Interviewer: The target is the bacterial chemotaxis protein CheW: MTDQTPKEQEAAPAAGMEETAAESVHDRMTEVMGFKLGEEEYAIDIMRIKEITPFFELTPIPRAPSYILGILSLRGNIVPIFDIKKKMGLPLTEITGKTRIIVLKNDDEQVGVLVDAITSAAQIPEKSIEPPPPMIKGLEAEYITGIGQYRGRMMIIMNIDEIIKME

The starting design is a 70-residue minibinder: NPELTEEELQSYIDGVFVVLYLEKEEKGKITPKEVEELKKILEAMDEEERKIFLKFYRIRKEIYRRKKAQ

This is the structural model for those sequences.
């Protein structure tokens, strides 16, 4: 009765006794930052994020691809800022007091992506992340690594390397 | 949207700085410029967003410690 199969232990291994090896494998988590692009919630792996800043006026780059909004100087580093809505073919939105720049680590480089708001910092069980469908909301599967759930909300987990890839 | 008191602002700054100091591998100092930048970031946020922001740093600390415990 005690350590065998208490009904609560199936859902909550809080008995403090032992967790099986299978349970510890099933408990692997991935850490994501949730954010909005328009009405939809997306997420990026927190391990790829260097910092999050408010929107600052950008220096335009003449003749840059349309999805490059400009550059920002951060502590002596020149950081290109992507409009990932343009890159992904999503509707544009206005800059507001909630607009943020997520600065990403890219080896020895930094790249910024413009988002409409941050919404969560979350740990999601890896086993609960579903593979991307061929297309979701008009997005091509190459931009998506998976579909996650957090507090009853769907999050589209981005393939950030494909999004920030220069063409 | 209540304003931050200086004590509340300092508490958020201290929570972030613990993480930044760890990530500099306990070698680099947090500069006055970094303090100024963090203040501007926090002042741009409401209370809900500040909680998300701190959780982001708390998660970074857990990731750092997980890697060090290897």
């Amino acid at each position: 009765m005690t350590d065998q199969t208490p009904k609560e232990q199936e859902a909550a291994p809080a008995a403090g006794m032992e967790e099986t090896a299978a349970e510890s494998v099933h408990d692997r988590m991935t850490e994501v930052m949730g954010f909005k692009l328009g009405e939809e919630e997306y997420a990026i792996d927190i391990m790829r994020i260097k910092e999050i800043t408010p929107f600052f006026e950008l220096t335009p780059i003449p003749r840059a691809p349309s999805y490059i909004l400009g550059i920002l100087s951060l502590r002596g580093n020149i950081v290109p800022i992507f409009d990932i809505k343009k890159k992904m073919g999503l509707p544009l939105t206005e800059i507001t007091g909630k607009t943020r720049i997520i600065v990403l680590k890219n080896d020895d480089e930094q790249v910024g992506v413009l988002v409409d708001a941050i919404t969560s910092a979350a740990q999601i069980p890896e086993k609960s992340i579903e593979p991307p469908p061929p297309m979701i909301k008009g997005l091509e599967a190459e931009y998506i690594t998976g579909i996650g759930q957090y507090r009853g909300r769907m999050m589209i987990i981005m393939n950030i390397d494909e999004i920030i890839k220069m063409e | 949207n209540p304003e931050l008191t200086e004590e509340e602002l300092q508490s958020y700054i201290d929570g972030v700085f613990v993480v930044l100091y760890l990530e500099k591998e306990e070698k680099g100092k947090i500069t006055p410029k970094e303090v100024e930048e963090l203040k501007k970031i926090l002042e741009a946020m409401d209370e809900e967003e500040r909680k998300i922001f701190l959780k982001f740093y708390r998660i970074r600390k857990e990731i750092y410690r997980r890697k060090k415990a290897q």

Where do they meet?

Designer: Every structure and outcome here is computed, with nothing measured. The binder's third helix covers a hydrophobic patch including target Met33, Ile46, Ile49 and Ile118, while its second helix rests against target Pro54. Around these, binder Glu37, Asp46 and Glu49 form salt bridges with target Arg75, Lys98 and Arg100, respectively.

Interviewer: Each round is compared with the reference, the best design so far. What does p.Ile41Phe + p.Arg60Asp do?

Designer: Predicted affinity decreases sharply. In the reference, binder Ile41 touches target Pro54, and binder Arg60 hydrogen-bonds to the target's Lys50 backbone. Aspartate cannot donate that bond, but the variant has no reliable pose, so the cause stays uncertain.

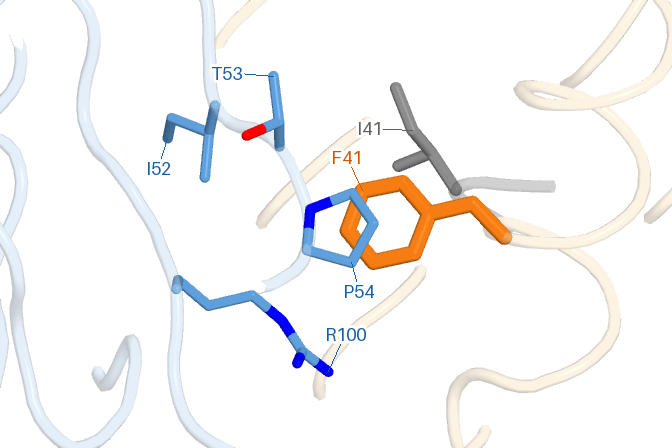
Substitution p.Ile41Phe near target Pro54 and Arg100, with the old side chain gray, the new one orange and target residues blue. Dashes in these pictures mark polar contacts in a single prediction; only those that persist from model to model count as bonds in the text.

Interviewer: And p.Phe53Trp?

Designer: It comes out behind in the prediction. On helix 3, tryptophan leans on target Ile52, which phenylalanine only grazed, but the binder loses its salt bridge to target Arg75 and a backbone hydrogen bond to target Arg100. The larger ring may unsettle helix 2.

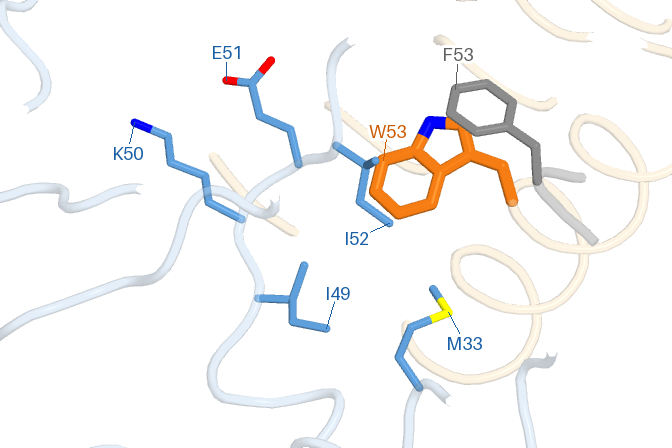
Substitution p.Phe53Trp near target Met33, Ile49 and Ile52.

Interviewer: What about p.Leu38Ser + p.Ile59Val?

Designer: Predicted binding is stronger, and this becomes the reference. On helix 2, Ser38 hydrogen-bonds to target Arg75, where leucine had no lasting contact, and binder Glu34 and Glu37 also gain hydrogen bonds to that residue. On helix 3, Val59 keeps target Glu31 and Ile46 but releases Ala121 and Gln123. The polar network plausibly helps, though neither substitution is isolated.

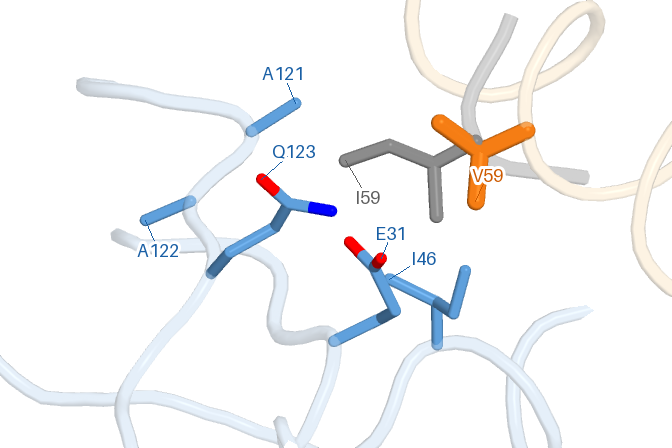
Substitution p.Ile59Val near target Glu31, Ile46 and Ala121.

Interviewer: How does p.Tyr57Arg fare?

Designer: It brings a large predicted loss. Binder Tyr57, on helix 3, hydrogen-bonds to the target's Lys50 backbone, and with arginine no dependable pose emerges. A flexible, positive side chain probably suits that lysine's surroundings poorly.

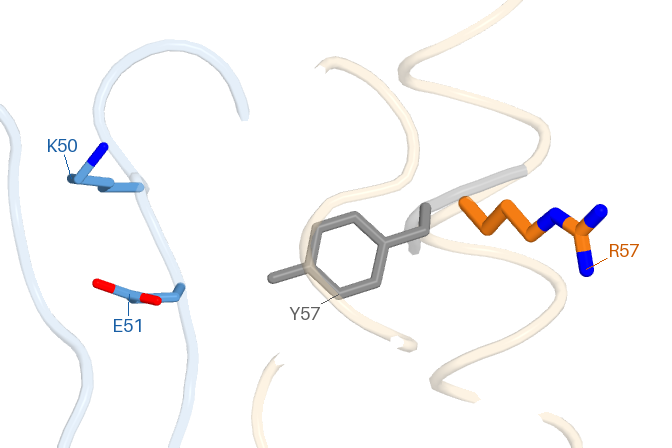
Substitution p.Tyr57Arg near target Lys50 and Glu51.

Interviewer: And p.Ile13Val + p.Leu20Tyr, on helix 1?

Designer: Predicted affinity increases, and both are carried forward. Leu20 only brushed target Lys50 and Arg75, whereas tyrosine lies against both and against target Glu51, to which it also hydrogen-bonds. A ring with a polar tip suits such long, charged side chains. Position 13 makes no steady contact either way, so the contacts point to Tyr20 without proving it responsible.

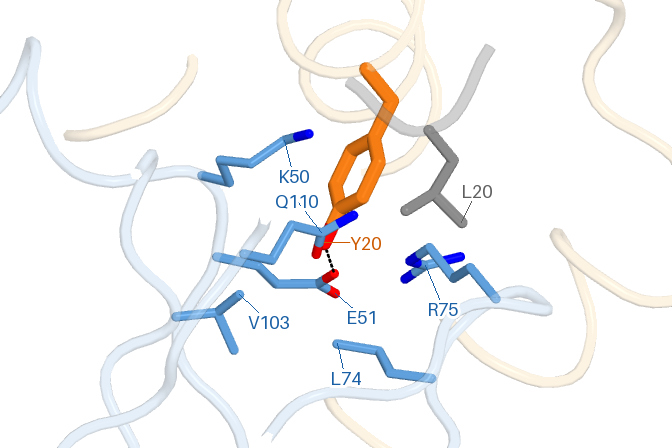
Substitution p.Leu20Tyr near target Lys50, Glu51 and Arg75.

Interviewer: What happens with p.Phe53Leu?

Designer: It comes out ahead in the prediction and joins the reference. Leucine keeps target Ile52 and gives up Ile118, while binder Met45, Glu49 and Ile52 gain contact with target Arg100, Ile118 and Thr119, respectively. Given the tryptophan result, a smaller hydrophobic residue seems to let its neighbours settle closer.

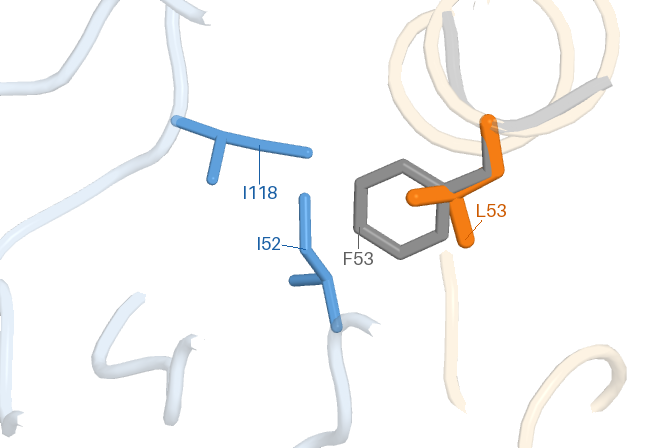
Substitution p.Phe53Leu near target Ile52 and Ile118.

Interviewer: And p.Glu37Leu + p.Leu53Lys?

Designer: Predicted binding is much weaker, with no trustworthy pose. Leucine cannot reproduce Glu37's hydrogen bond to the target's Arg75 backbone, and lysine would put a charge against hydrophobic target Ile52. Either could be responsible.

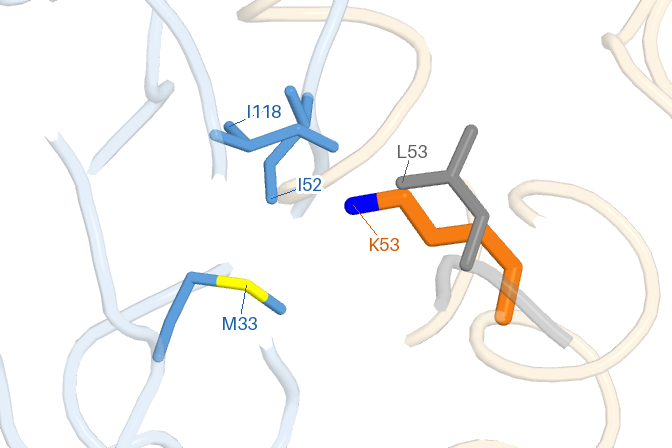
Substitution p.Leu53Lys, laid onto the reference pose, near target Met33, Ile52 and Ile118.

Interviewer: What about p.Glu49Lys + p.Arg60Lys?

Designer: Predicted affinity decreases greatly, and the binder cannot be placed with confidence. Its Glu49 paired with target Arg100, so lysine there would turn attraction into repulsion. Its Arg60 bonded to the backbone of target Ile46 and Ile49, however, and this round cannot separate the two substitutions.

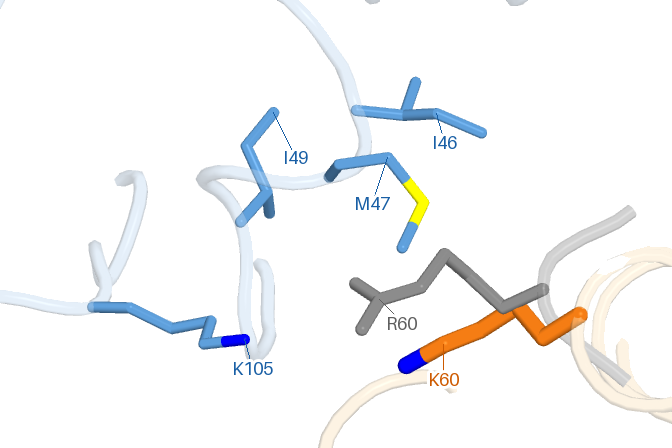
Substitution p.Arg60Lys, laid onto the reference pose, near target Ile46, Met47 and Ile49.

Interviewer: How does p.Val19Trp + p.Ser38Trp do?

Designer: It falls far behind in the prediction. Trp19 keeps target Lys50 and reaches Lys105, while Trp38 touches target Arg75 without serine's hydrogen bond. Despite some new contacts on helix 3, binder Tyr12, Val16 and Tyr20 lose interactions with target Glu51, Arg75 and Lys50, respectively. The added bulk may displace helix 1.

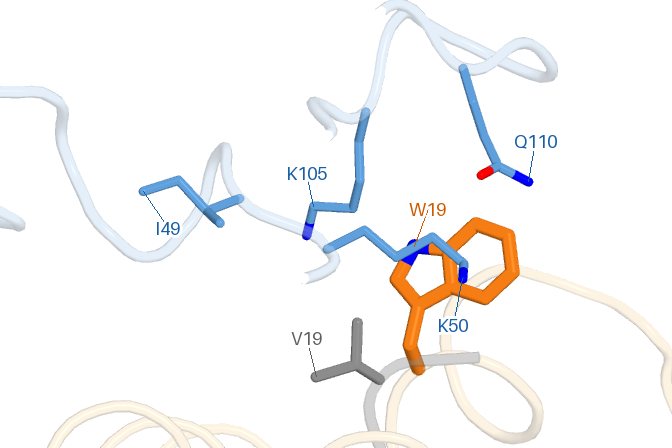
Substitution p.Val19Trp near target Lys50 and Lys105.

Interviewer: And p.Glu37Lys + p.Glu49Leu?

Designer: The predicted loss is large, and no convincing pose remains. The glutamates engaged target Arg75 and Arg100. Removing both and adding a positive charge probably spoils the match with this basic surface.

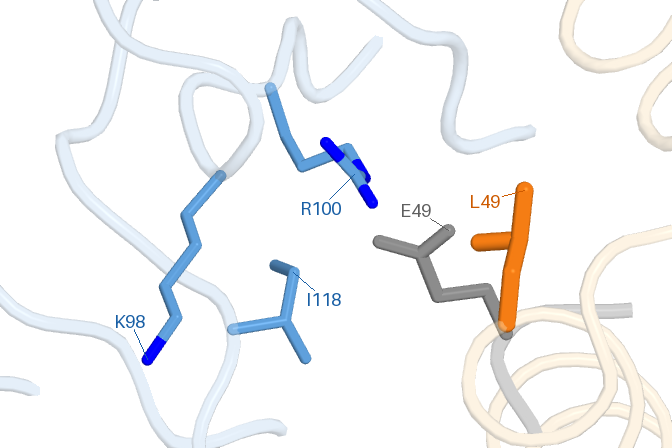
Substitution p.Glu49Leu near target Lys98, Arg100 and Ile118.

Interviewer: What does p.Arg60Lys do alone?

Designer: Predicted binding is essentially unchanged, and the reference keeps arginine. Lysine loses contact with target Met47 but preserves the backbone hydrogen bonds to target Ile46 and Ile49. That suggests p.Glu49Lys drove the loss when the two were paired.

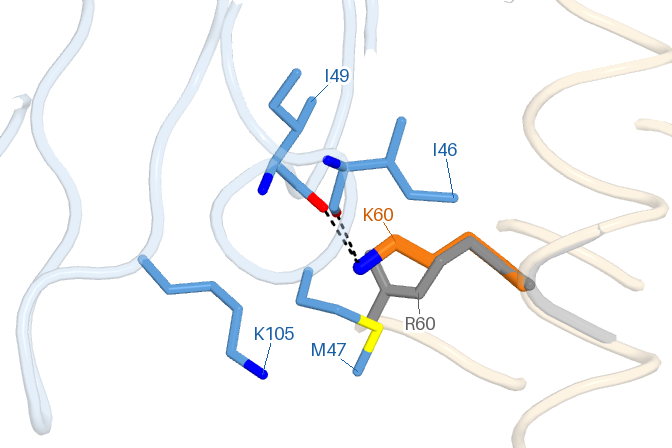
Substitution p.Arg60Lys near target Ile46, Ile49 and Lys105.

Interviewer: And p.Val16Asp + p.Glu34Leu?

Designer: Predicted affinity decreases steeply. Asp16 loses valine's contact with target Arg75, while Leu34 touches that arginine without the earlier backbone hydrogen bond. The pose shifts, and binder Val19 and Tyr20 leave target Lys50. Placing an acid near an arginine evidently does not guarantee a salt bridge.

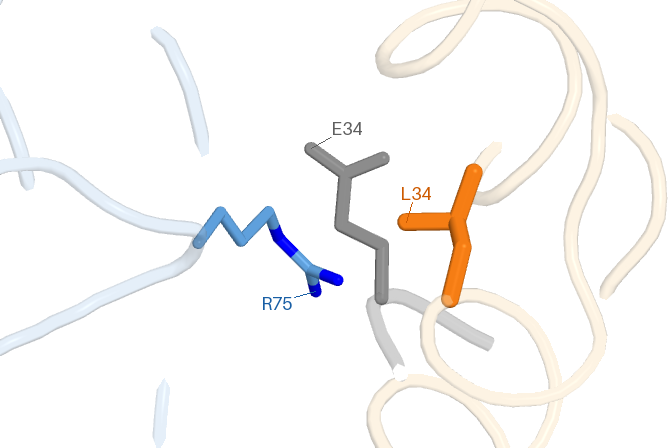
Substitution p.Glu34Leu near target Arg75.

Interviewer: What about p.Tyr20Arg + p.Glu34Lys?

Designer: This pair comes out far behind in the prediction. Arg20 holds none of tyrosine's contacts, Lys34 scarcely reaches target Arg75, and the binder moves, shedding other helix 1 contacts. Extra positive charge near target Lys50 and Arg75 is a plausible cause, as is the missing ring.

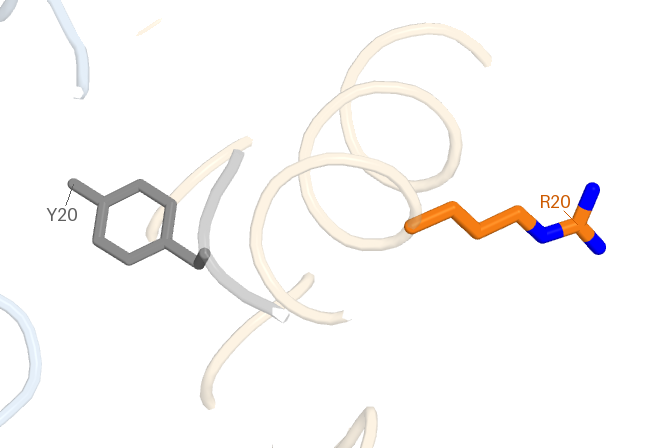
Substitution p.Tyr20Arg, with the old binder laid onto the new pose and no target residue close enough to draw.

Interviewer: How does p.Tyr12Glu + p.Glu37Arg fare?

Designer: Predicted binding is far weaker. Glu12 loses tyrosine's hydrogen bond to target Glu51, and Arg37 meets target Leu74 instead of Arg75 in a shifted pose. Each new residue carries the same charge as the former partner, so repulsion may contribute at both.

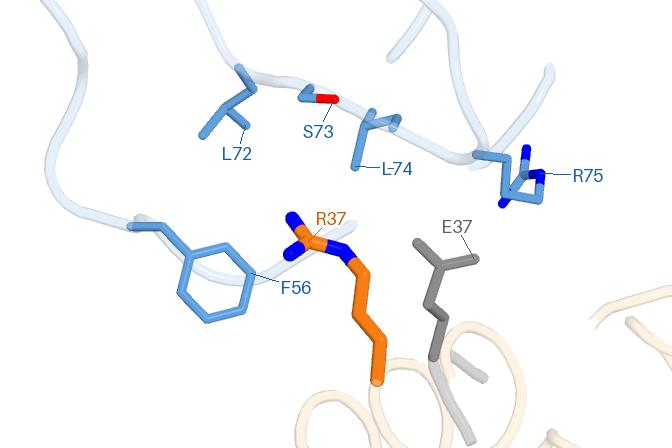
Substitution p.Glu37Arg near target Leu74 and Arg75.

Interviewer: And p.Ile41Phe + p.Ile52Ala?

Designer: That gives a predicted loss. Phe41 keeps target Thr53 and Pro54, trading target Phe56 for Ile52 and Arg100. Binder Ile52 covered target Met33, Ile118, Thr119 and Ser120, but alanine reaches only Ser120. Reduced hydrophobic burial could explain it, although the phenylalanine may share the blame.

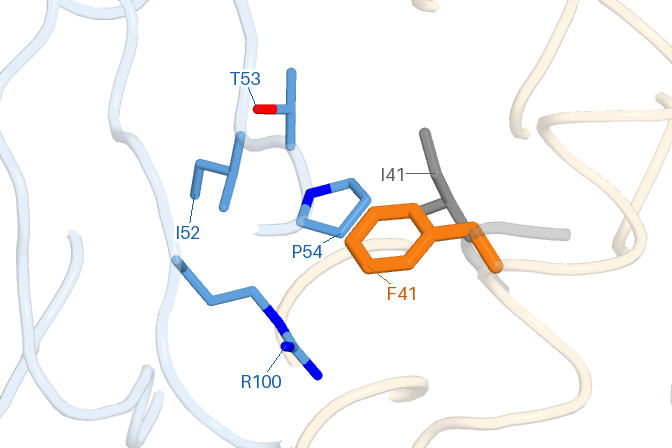
Substitution p.Ile41Phe, with the old binder laid onto the new pose, near target Thr53, Pro54 and Arg100.

Interviewer: What happens with p.Val19Phe?

Designer: Predicted affinity decreases sharply. Phenylalanine touches target Lys50 as valine did, but binder Val16 and Glu37 no longer nestle against target Arg75, and binder Phe56 leaves target Lys50. Other contacts appear, so the size of the loss is not fully explained. Together with the tryptophan variant, it suggests little room for a ring here.

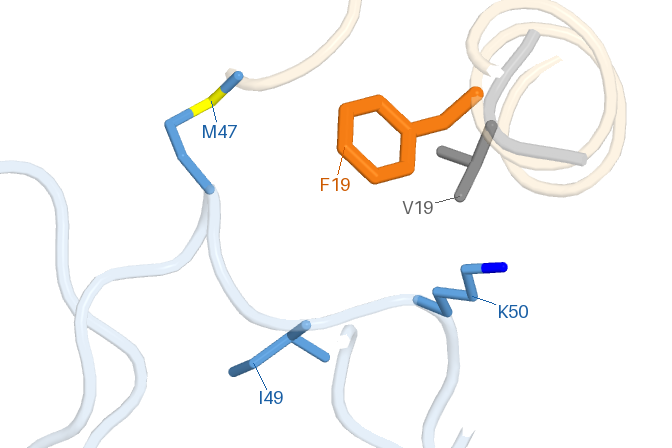
Substitution p.Val19Phe near target Met47, Ile49 and Lys50.

Interviewer: And p.Ser38Thr + p.Phe56Ser?

Designer: There is a large predicted loss. Threonine retains the hydrogen bond to target Arg75. Binder Phe56 sat against target Met33, Ile46, Ile49 and Lys50, whereas serine merely skims that patch, and binder Tyr12 and Tyr57 lose their hydrogen bonds. Removing the ring is the likelier cause, though it is not tested alone.

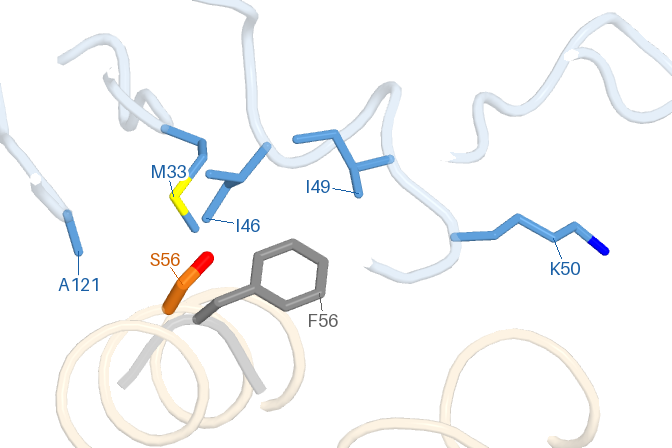
Substitution p.Phe56Ser near target Met33, Ile46 and Ile49.

Interviewer: Which design is best overall?

Designer: The one carrying p.Ile13Val + p.Leu20Tyr + p.Leu38Ser + p.Phe53Leu + p.Ile59Val. Its predicted binding is much stronger than the starting design's, with a confidently modelled interface. Its sequence is: NPELTEEELQSYVDGVFVVYYLEKEEKGKITPKEVEESKKILEAMDEEERKILLKFYRVRKEIYRRKKAQ

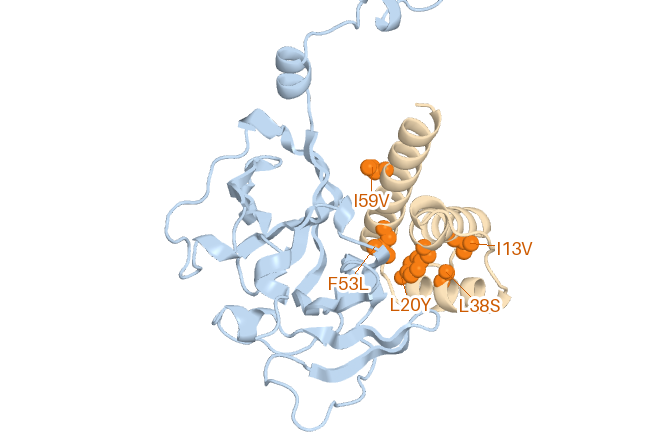
The whole final complex, with the target pale blue, the binder pale orange and side chains that differ from the start as orange spheres.

Interviewer: So what does CheW want from a binder?

Designer: The predictions favor a hydrophobic centre on helix 3, with binder Phe56 and Ile52 covering the patch around target Met33, and a modest leucine at 53. Beside them, binder Tyr57 and either arginine or lysine at 60 hydrogen-bond to the target's backbone.

Around that centre, they favor acids at binder positions 37 and 49, facing target Arg75 and Arg100, a small hydroxyl side chain at 38, and isoleucine at 41 against target Pro54. On helix 1, they favor tyrosines at 12 and 20 for target Glu51, and compact valines at 16 and 19.

They disfavor aromatic bulk at binder positions 19 and 53, and arginine at 57. Less certainly, because the evidence comes from paired substitutions, they also disfavor shrinking the hydrophobic residues at 52 and 56, or adding positive charge opposite the target's arginines.